# Side-chain changes in a nanobody designed against Arp2/3 complex subunit 3

A site built mostly of loops, with acidic and greasy side chains interspersed, poses a mixed chemical problem: a binder must cover nonpolar surface without stranding the charges beside it. The target here, actin-related protein 2/3 complex subunit 3 from Metakinetoplastina, presents such a site to a 124-residue nanobody. Every structure and outcome below reflects how a structure prediction model sees the interface, and none is a laboratory measurement.

Target sequence: MHSRWNGYEESSLLGCGVYPLRRTSRLTPPGPAPRMDEMIEEGEEEPQDIVDEAFYFFKPHMFFRNFPIKGAGDRVILYLTMYLHECLKKIVQLKREEAHSVLLNYATMPFASPGEKDFPFNAFFPAGNEEEQEKWREYAKQLRLEANARLIEKVFLFPEKDGTGNKFWMAFAKRPFLASS

Starting nanobody: EVQLVESGGGLVRAGGSLRLSCAASLRSPSLRIIKMGWFRQDPGKEREFVAAIRWSDGSTSYPDSVKGRFTISKDNARNAVYLQMNNLKPEDTAVYYCAVTYKDYSIKQVYFYWGQGTQVTVSS

Predicted structure:
């Protein structure tokens, strides 16, 4: 399973393709990812983006635990798969509003970039200088905040009776993902 | 799936004109263009919408900043769009990106993509 964006010429930041994003969250800041919304008129079908693709691949990737990298899109998918898994772990037993607050804090707190000691996938990502790492963090924050909004919607569309997240989504919180627990 | 190739950028004096071109290569017979357009970006700023043309009926849209000076047109046979830029001003200096929305009918999904861009520099 490989990203359709691997085949496009792209700007990249530390091996990750920089792709246009749907802006479904008002919290997503400006950054390296271009916006597409001004070209999309009311009533037109909204384009899919790399974050939508990460959701499409999330369940198969968690089941098969096989993440071959063929290009810059696959690196974004790998990162987002880890991010989504961490988000699910953080919202166990939480209702929608608290889950939103917890994920907002998680998305915006300091996090490692490729090349830094705490980055979990250094073997698959090129290292860069501090300027490249900071730009990558700007892009990753855009990705994380869009992923937050879409995850919350999916997990709480059909919640459990006690208001906690959908059991089929929350089951993935207990699955292992590479080195993360 | 789609490749965009921009051309026609360069250096021009204020008041001059340039014509940008962008050709889309569709890598699969299941792909159809929905819209093509142009955005531009100065370093340190967000990309700004410049023009779009709908493939089905040729309808166009422009922001006030370029309306009356810029004209987008298309060539269906070549899968290409053109941006005629007249009465250029120093503030039109930017990298101009071709953009496309297209549908993949094999999976019934719409996608959006930008090209690598072409530099336009307007000197005073």
């Amino acid at each position: 399973m490989h990203s359709r964006w691997n085949g496009y010429e792209e700007s990249s930041l530390l091996g990750c393709g920089v792709y246009p994003l749907r802006r479904t969250s008002r919290l997503t800041p400006p950054g390296p990812a271009p916006r597409m919304d001004e070209m999309i008129e009311e009533g037109e079908e909204e384009p899919q983006d790399i974050v939508d693709e990460a959701f499409y691949f999330f369940k198969p990737h968690m089941f098969f635990r096989n993440f071959p990298i063929k290009g810059a899109g696959d690196r974004v998918i790998l990162y987002l798969t880890m991010y989504l898994h961490e988000c699910l772990k953080k919202i166990v037993q939480l209702k929608r509003e608290e889950a939103h607050s917890v994920l907002l804090n998680y998305a915006t707190m300091p996090f490692a970039s490729p090349g830094e000691k705490d980055f979990p996938f250094n073997a698959f990502f090129p290292a860069g200088n501090e300027e490249e790492q900071e730009k990558w963090r700007e892009y990753a924050k855009q990705l994380r905040l869009e992923a937050n909004a879409r995850l919350i919607e999916k997990v709480f569309l059909f919640p459990e009776k006690d208001g906690t997240g959908n059991k089929f989504w929350m089951a993935f919180a207990k699955r292992p993902f590479l080195a993360s627990s | 799936e789609v490749q965009l190739v921009e051309s026609g950028g360069g250096l021009v004096r204020a008041g001059g004109s340039l014509r940008l071109s962008c050709a889309a290569s569709l890598r699969s017979p299941s792909l159809r263009i929905i819209k093509m357009g142009w955005f531009r970006q100065d370093p340190g700023k967000e990309r700004e919408f410049v023009a779009a043309i709908r493939w089905s009926d040729g309808s166009t849209s422009y922001p006030d900043s370029v309306k009356g000076r810029f004209t987008i047109s298309k060539d269906n046979a070549r899968n290409a769009v053109y941006l005629q830029m007249n009465n250029l001003k120093p503030e039109d200096t930017a990298v101009y990106y071709c953009a496309v929305t297209y549908k993949d009918y094999s999976i019934k999904q719409v996608y959006f993509y930008w090209g690598q861009g072409t530099q336009v520099t307007v000197s005073s």

Numbering is sequential along each chain and follows no antibody scheme. In the starting model, the binder's CDR1 and CDR2 face target E41 and E44, while its CDR3 runs between the target's N-terminal loop and the segment from M39 to Q48. All changes are in the binder. Each mutant is made from and compared with the current lead, initially the starting design.

## 1. A99Y

A99Y greatly reduces predicted binding. Binder A99, at the base of CDR3, packs against target M39, whereas the tyrosine mutant has no reliable pose. A phenol ring probably needs more room than the methionine leaves.

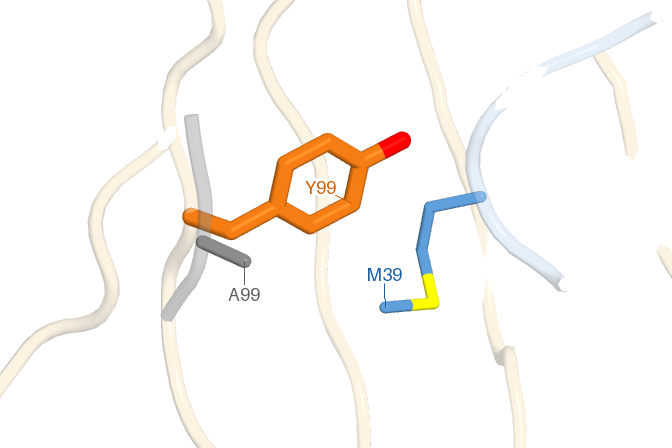
A99Y beside target M39, with the old side chain in gray, the new one in orange and target residues in blue. In every panel, a dashed line is a polar contact in that particular model; some don't hold up in repeat predictions, and the text doesn't count them.

## 2. T101L/K103N/F112T

T101L/K103N/F112T ranks far worse than the current lead, and its docking is uncertain. Binder F112 normally lies against target P20, M36, M39 and P47, a nonpolar patch that threonine would cover poorly. K103N also removes the charge that pairs with target E45, while T101 has only glancing contacts to lose. Loss of the ring is a plausible cause, but the changes are not separated.

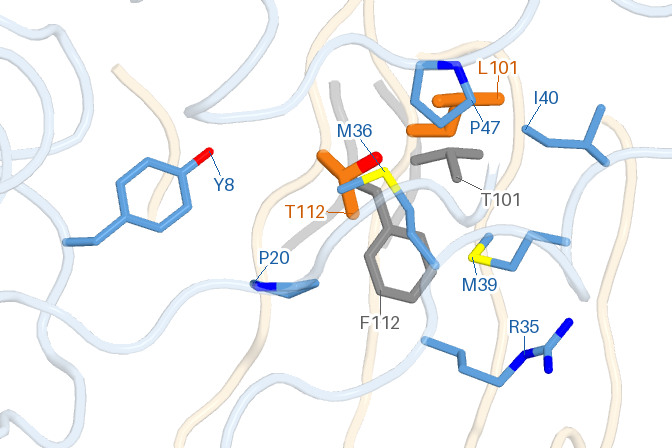
F112T and T101L with target residues including P20, M36, M39 and P47.

## 3. A99E

With A99E, predicted binding is sharply reduced. No dependable pose replaces the one in which alanine meets target M39. Glutamate brings both bulk and charge to a nonpolar contact, and together with A99Y the result suggests that this position needs a small side chain.

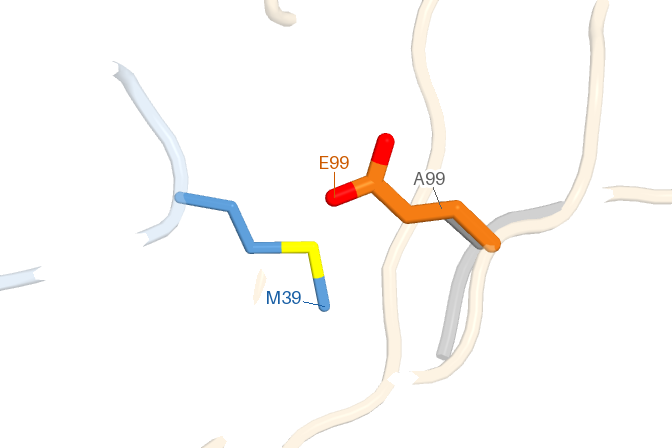
A99E, overlaid on the earlier design's pose, next to target M39.

## 4. M36L/Y111W/Y113V

The M36L/Y111W/Y113V mutant ranks worse. Binder residue 36 only grazes target M39 in either form, and V113 keeps the tyrosine's packing on target W5 and Y8. W111 retains target R4 and W5 but loses Q48. That loss may contribute, although it cannot be assigned to the tryptophan alone.

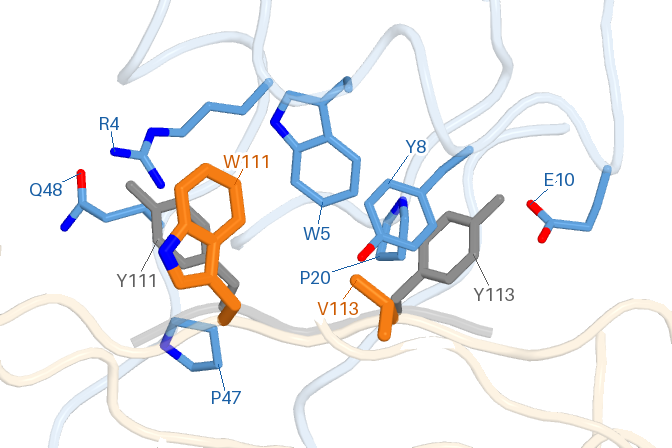
Y111W and Y113V with target residues including R4, W5, Y8 and Q48.

## 5. T101A/F112D/Y113D

Predicted binding falls steeply for T101A/F112D/Y113D, which the model cannot place with confidence. Aspartates replace the binder rings that cover the target's proline and methionine patch and its W5 and Y8. Burying carboxylates there, near an already acidic loop, is likely to be costly. The share of each change, including the shortening of T101, is unknown.

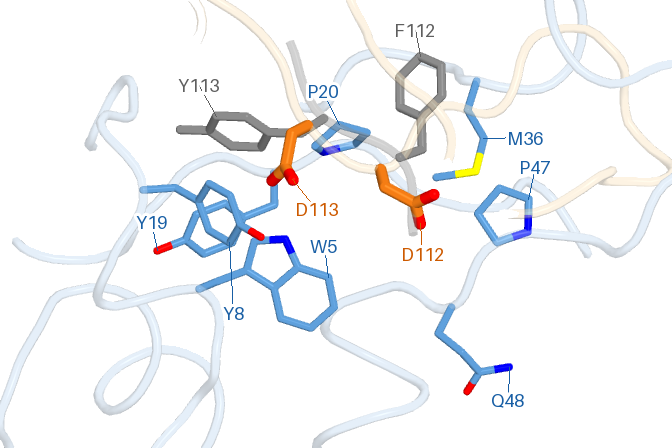
F112D and Y113D, overlaid on the earlier design's pose, near target W5, Y8, P20, M36 and P47.

## 6. R54D/Y102F/Y111W

R54D/Y102F/Y111W ranks far below the current lead and yields no trustworthy pose. Binder R54 forms salt bridges with target E41 and E44, so aspartate would turn attraction into repulsion. Y102F removes the hydroxyl available to hydrogen-bond with target Y8, and Y111W enlarges the ring against target R4, W5 and Q48. The charge reversal is a likely culprit, but it is not tested alone.

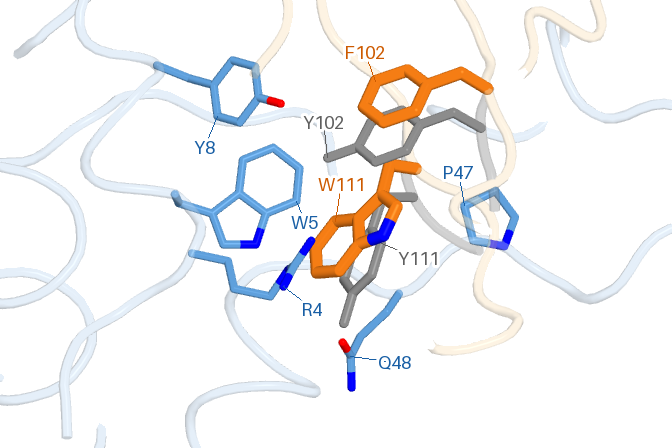
Y111W and Y102F with target R4, W5, Y8, P47 and Q48.

## 7. L31I/I107T/K108R

L31I/I107T/K108R improves predicted binding and becomes the current lead. The changed residues' own contacts do not explain why: residue 31 has no persistent partner, T107 loses a faint contact with target R4, and R108 merely brushes target E45, as lysine does.

The larger differences lie elsewhere. Binder R32 gains a salt bridge with target E44, and binder I34 packs on target E41 and E44. Binder K35 gives up its bridge to E44 and its hydrogen bond to the M39 backbone, and binder E46 leaves target P30. CDR1 may settle differently on the acidic loop, though no single change can be credited.

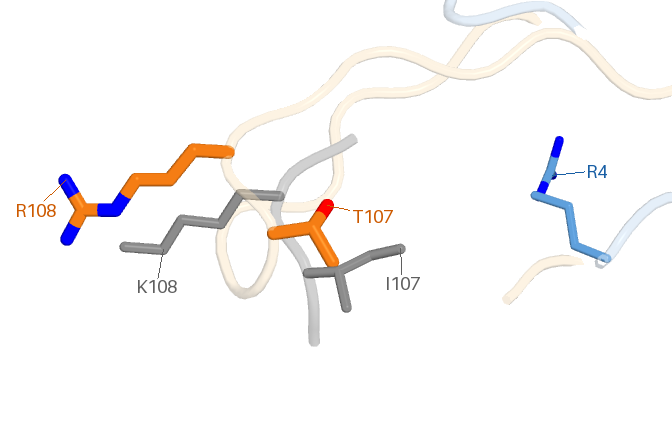
K108R and I107T, shown with target R4.

## 8. Y111W

Y111W on its own leaves predicted binding essentially unchanged, so tyrosine stays. Either ring packs on target R4 and Q48, and a new salt bridge from binder K103 to target E44 brings no evident benefit. The position appears to accept either aromatic, which hints that other changes drive the losses in mutants 4 and 6, although those start from the earlier lead.

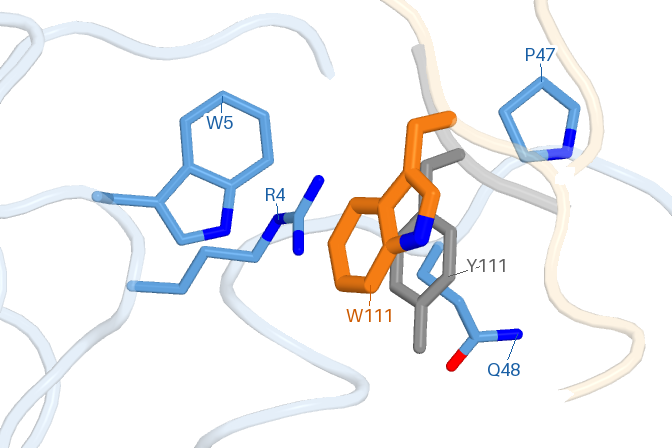
Y111W with target R4, W5, P47 and Q48.

## 9. G37L/R108Y/V110E

For G37L/R108Y/V110E, predicted binding is much reduced and the pose is unresolved. Binder V110 packs on target E45 and P47 and pairs backbone to backbone with Q48, so glutamate would put a negative charge against an acidic stretch. R108Y removes a positive charge near target E45, and G37L adds bulk close to target M39. Any of these could contribute.

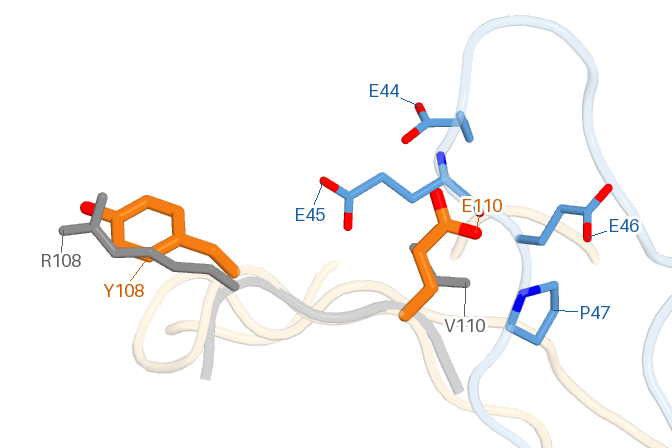
V110E and R108Y, overlaid on the earlier design's pose, beside target E44, E45, E46 and P47.

## 10. Y105L/R108K/Y111N

Y105L/R108K/Y111N ranks worse than the current lead. Residue 105 stays clear of the target, and residue 108 still only skims target E45. N111 hydrogen-bonds to and packs on target R4 but no longer packs on Q48. Binder Q109 also loses packing on Q48, and binder W114 on target Y8, while binder K103 gains a bridge to target E44. The new polar contacts apparently fail to repay the lost packing.

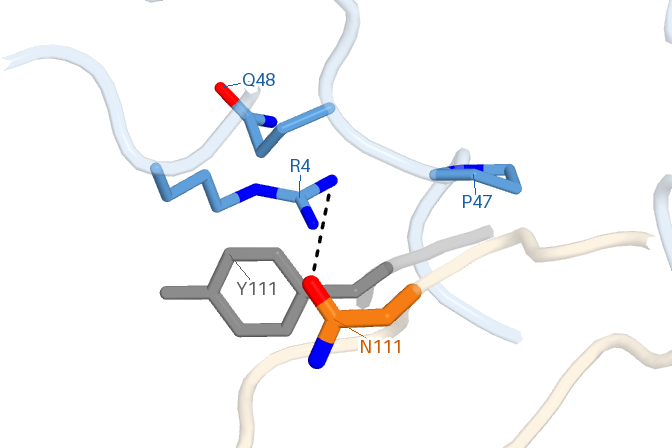
Y111N with target R4, P47 and Q48.

## 11. T101Y

T101Y ranks about level with the current lead and is not kept. Threonine hydrogen-bonds to the backbone of target M39, whereas tyrosine packs on target I40 and P47 and reaches the E45 backbone. Binder V2 gains a backbone hydrogen bond to target Y8. CDR1 meanwhile reverts, with K35 regaining the M39 backbone and E44 as R32 and I34 lose their contacts. The gains and losses seem to cancel.

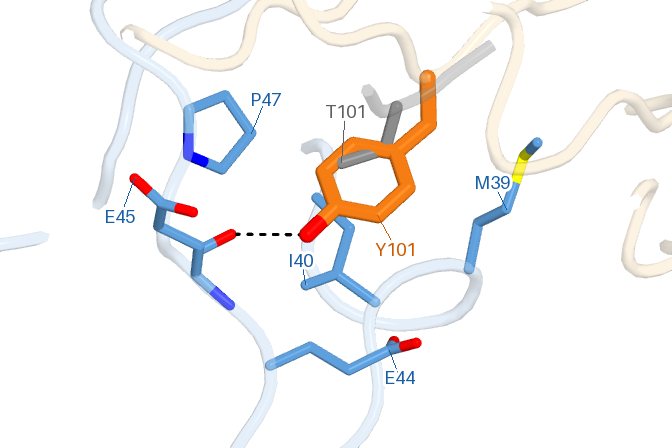
T101Y with target M39, I40, E44, E45 and P47.

## 12. K35S/R54K/T101V

A large reduction in predicted binding follows K35S/R54K/T101V. Binder K35 and R54 both form salt bridges with target E41, and neither replacement does: S35 hydrogen-bonds to the M39 backbone, and K54 only packs on E41. The binder's R32 and I34 contacts also disappear. V101 trades its hydrogen bond for packing on target M39, I40 and P47, and binder Y113 gains a hydrogen bond to target R4. Leaving E41 without its charged partners probably outweighs these additions.

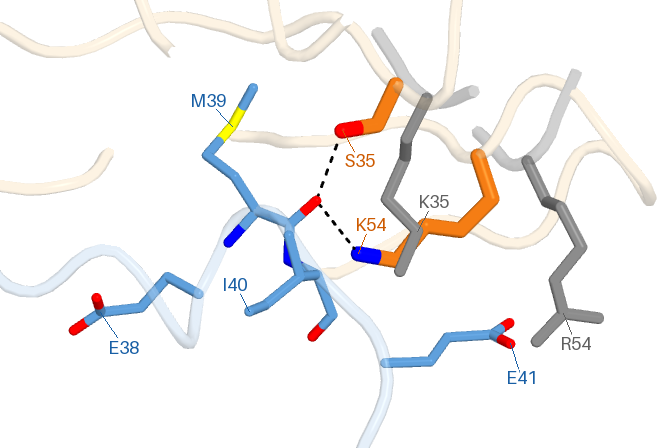
K35S and R54K with target E38, M39, I40 and E41.

## 13. R54Y

The single change R54Y ranks far worse, with no credible pose. Arginine both packs on target E41 and pairs with its charge, and tyrosine cannot supply that charge. Since the lysine in mutant 12 also forms no bridge, the reach and geometry of the guanidinium group may matter as well.

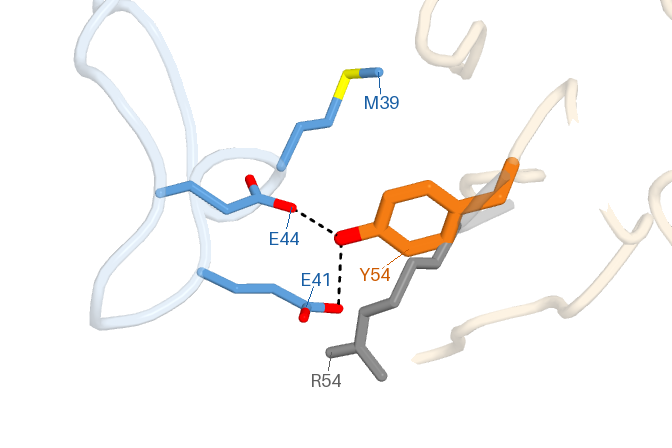
R54Y with target M39, E41 and E44.

## 14. R32E/K35E/T101Q

R32E/K35E/T101Q strongly reduces predicted binding, and the model finds no convincing placement. The binder residues that pair with target E44 and E41 both become acidic, so repulsion is the likely explanation. T101Q may also disturb the hydrogen bond to the target M39 backbone.

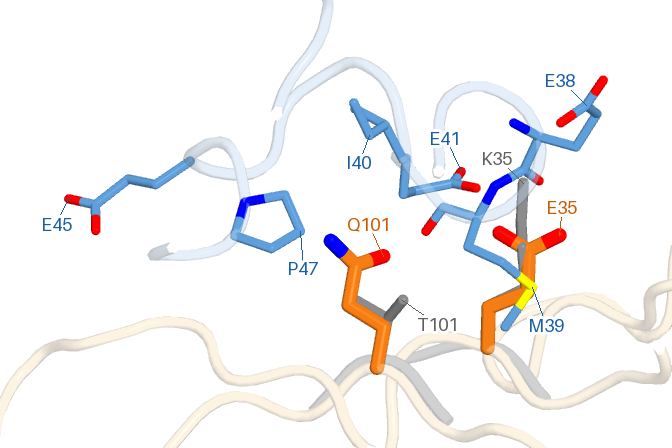
K35E and T101Q, overlaid on the earlier design's pose, near target E38, M39, E41 and E45.

## 15. Y113S

With Y113S, predicted binding is improved, and this mutant takes over as the current lead. Tyrosine packs on target R4 and Y8, while serine hydrogen-bonds to R4. Binder F112 gains a backbone hydrogen bond to R4, and binder T101 now packs on target M39. A small, neutral hydroxyl side chain may let CDR3 sit closer. Small size alone may not suffice, as the valine and aspartate mutants rank worse, though both carry other changes.

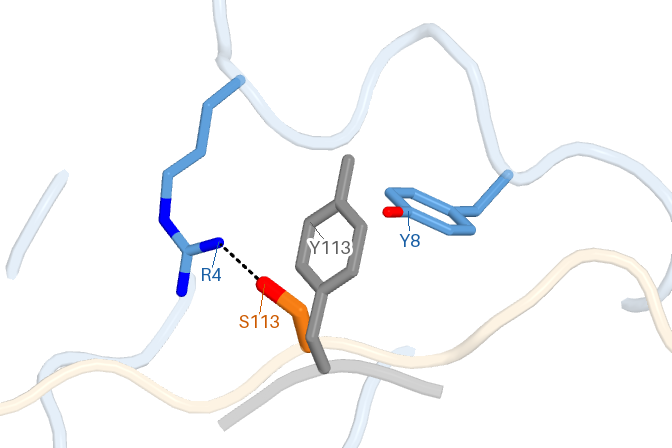
Y113S with target R4 and Y8.

## 16. Y111N

Y111N alone ranks worse and is not adopted. Tyrosine's packing on target R4 and Q48 dwindles to marginal contact. Binder Q109 loses its hydrogen bond to Q48, and binder F112 its packing on target P47. In line with mutants 8 and 10, a broad ring here appears to support the neighboring CDR3 contacts.

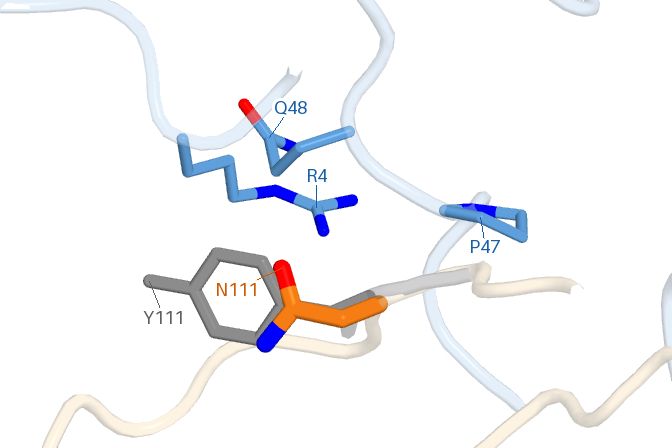
Y111N beside target R4, P47 and Q48 in the design carrying S113.

## The final design

The best design is mutant 15, which carries L31I/I107T/K108R/Y113S. It ranks far better than the starting nanobody, and its interface is predicted with confidence.

Final nanobody: EVQLVESGGGLVRAGGSLRLSCAASLRSPSIRIIKMGWFRQDPGKEREFVAAIRWSDGSTSYPDSVKGRFTISKDNARNAVYLQMNNLKPEDTAVYYCAVTYKDYSTRQVYFSWGQGTQVTVSS

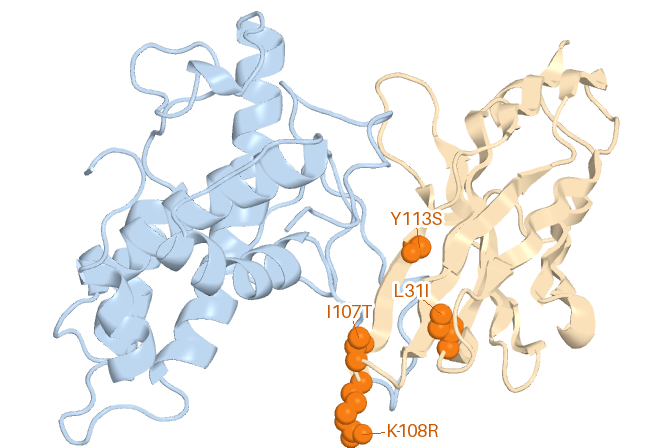
The final complex, with the target in pale blue, the binder in pale orange and side chains that differ from the start as orange spheres.

## What the predictions favor for this target

The predictions favor positive charge against the acidic loop, with binder R54 and K35 on target E41 and binder R32 on target E44. Only R54 is tested alone, but every mutant that alters these residues ranks far worse.

The nonpolar surface is covered by binder F112 on target P20, M36, M39 and P47, and by binder W114 on target Y8, P20 and P34. Binder V110 lies along target E45 to P47 and joins Q109 in holding Q48. These preferences rest on modelled contacts and combined changes.

Single changes favor a small residue at binder position 99 beside target M39, an aromatic ring at 111 against target R4 and Q48, and serine over tyrosine at 113 next to target R4. Position 101 accepts threonine or tyrosine. The predictions argue against bulk at 99, loss of the rings at 111 or 112, and acidic side chains facing either the target's glutamates or its nonpolar patch.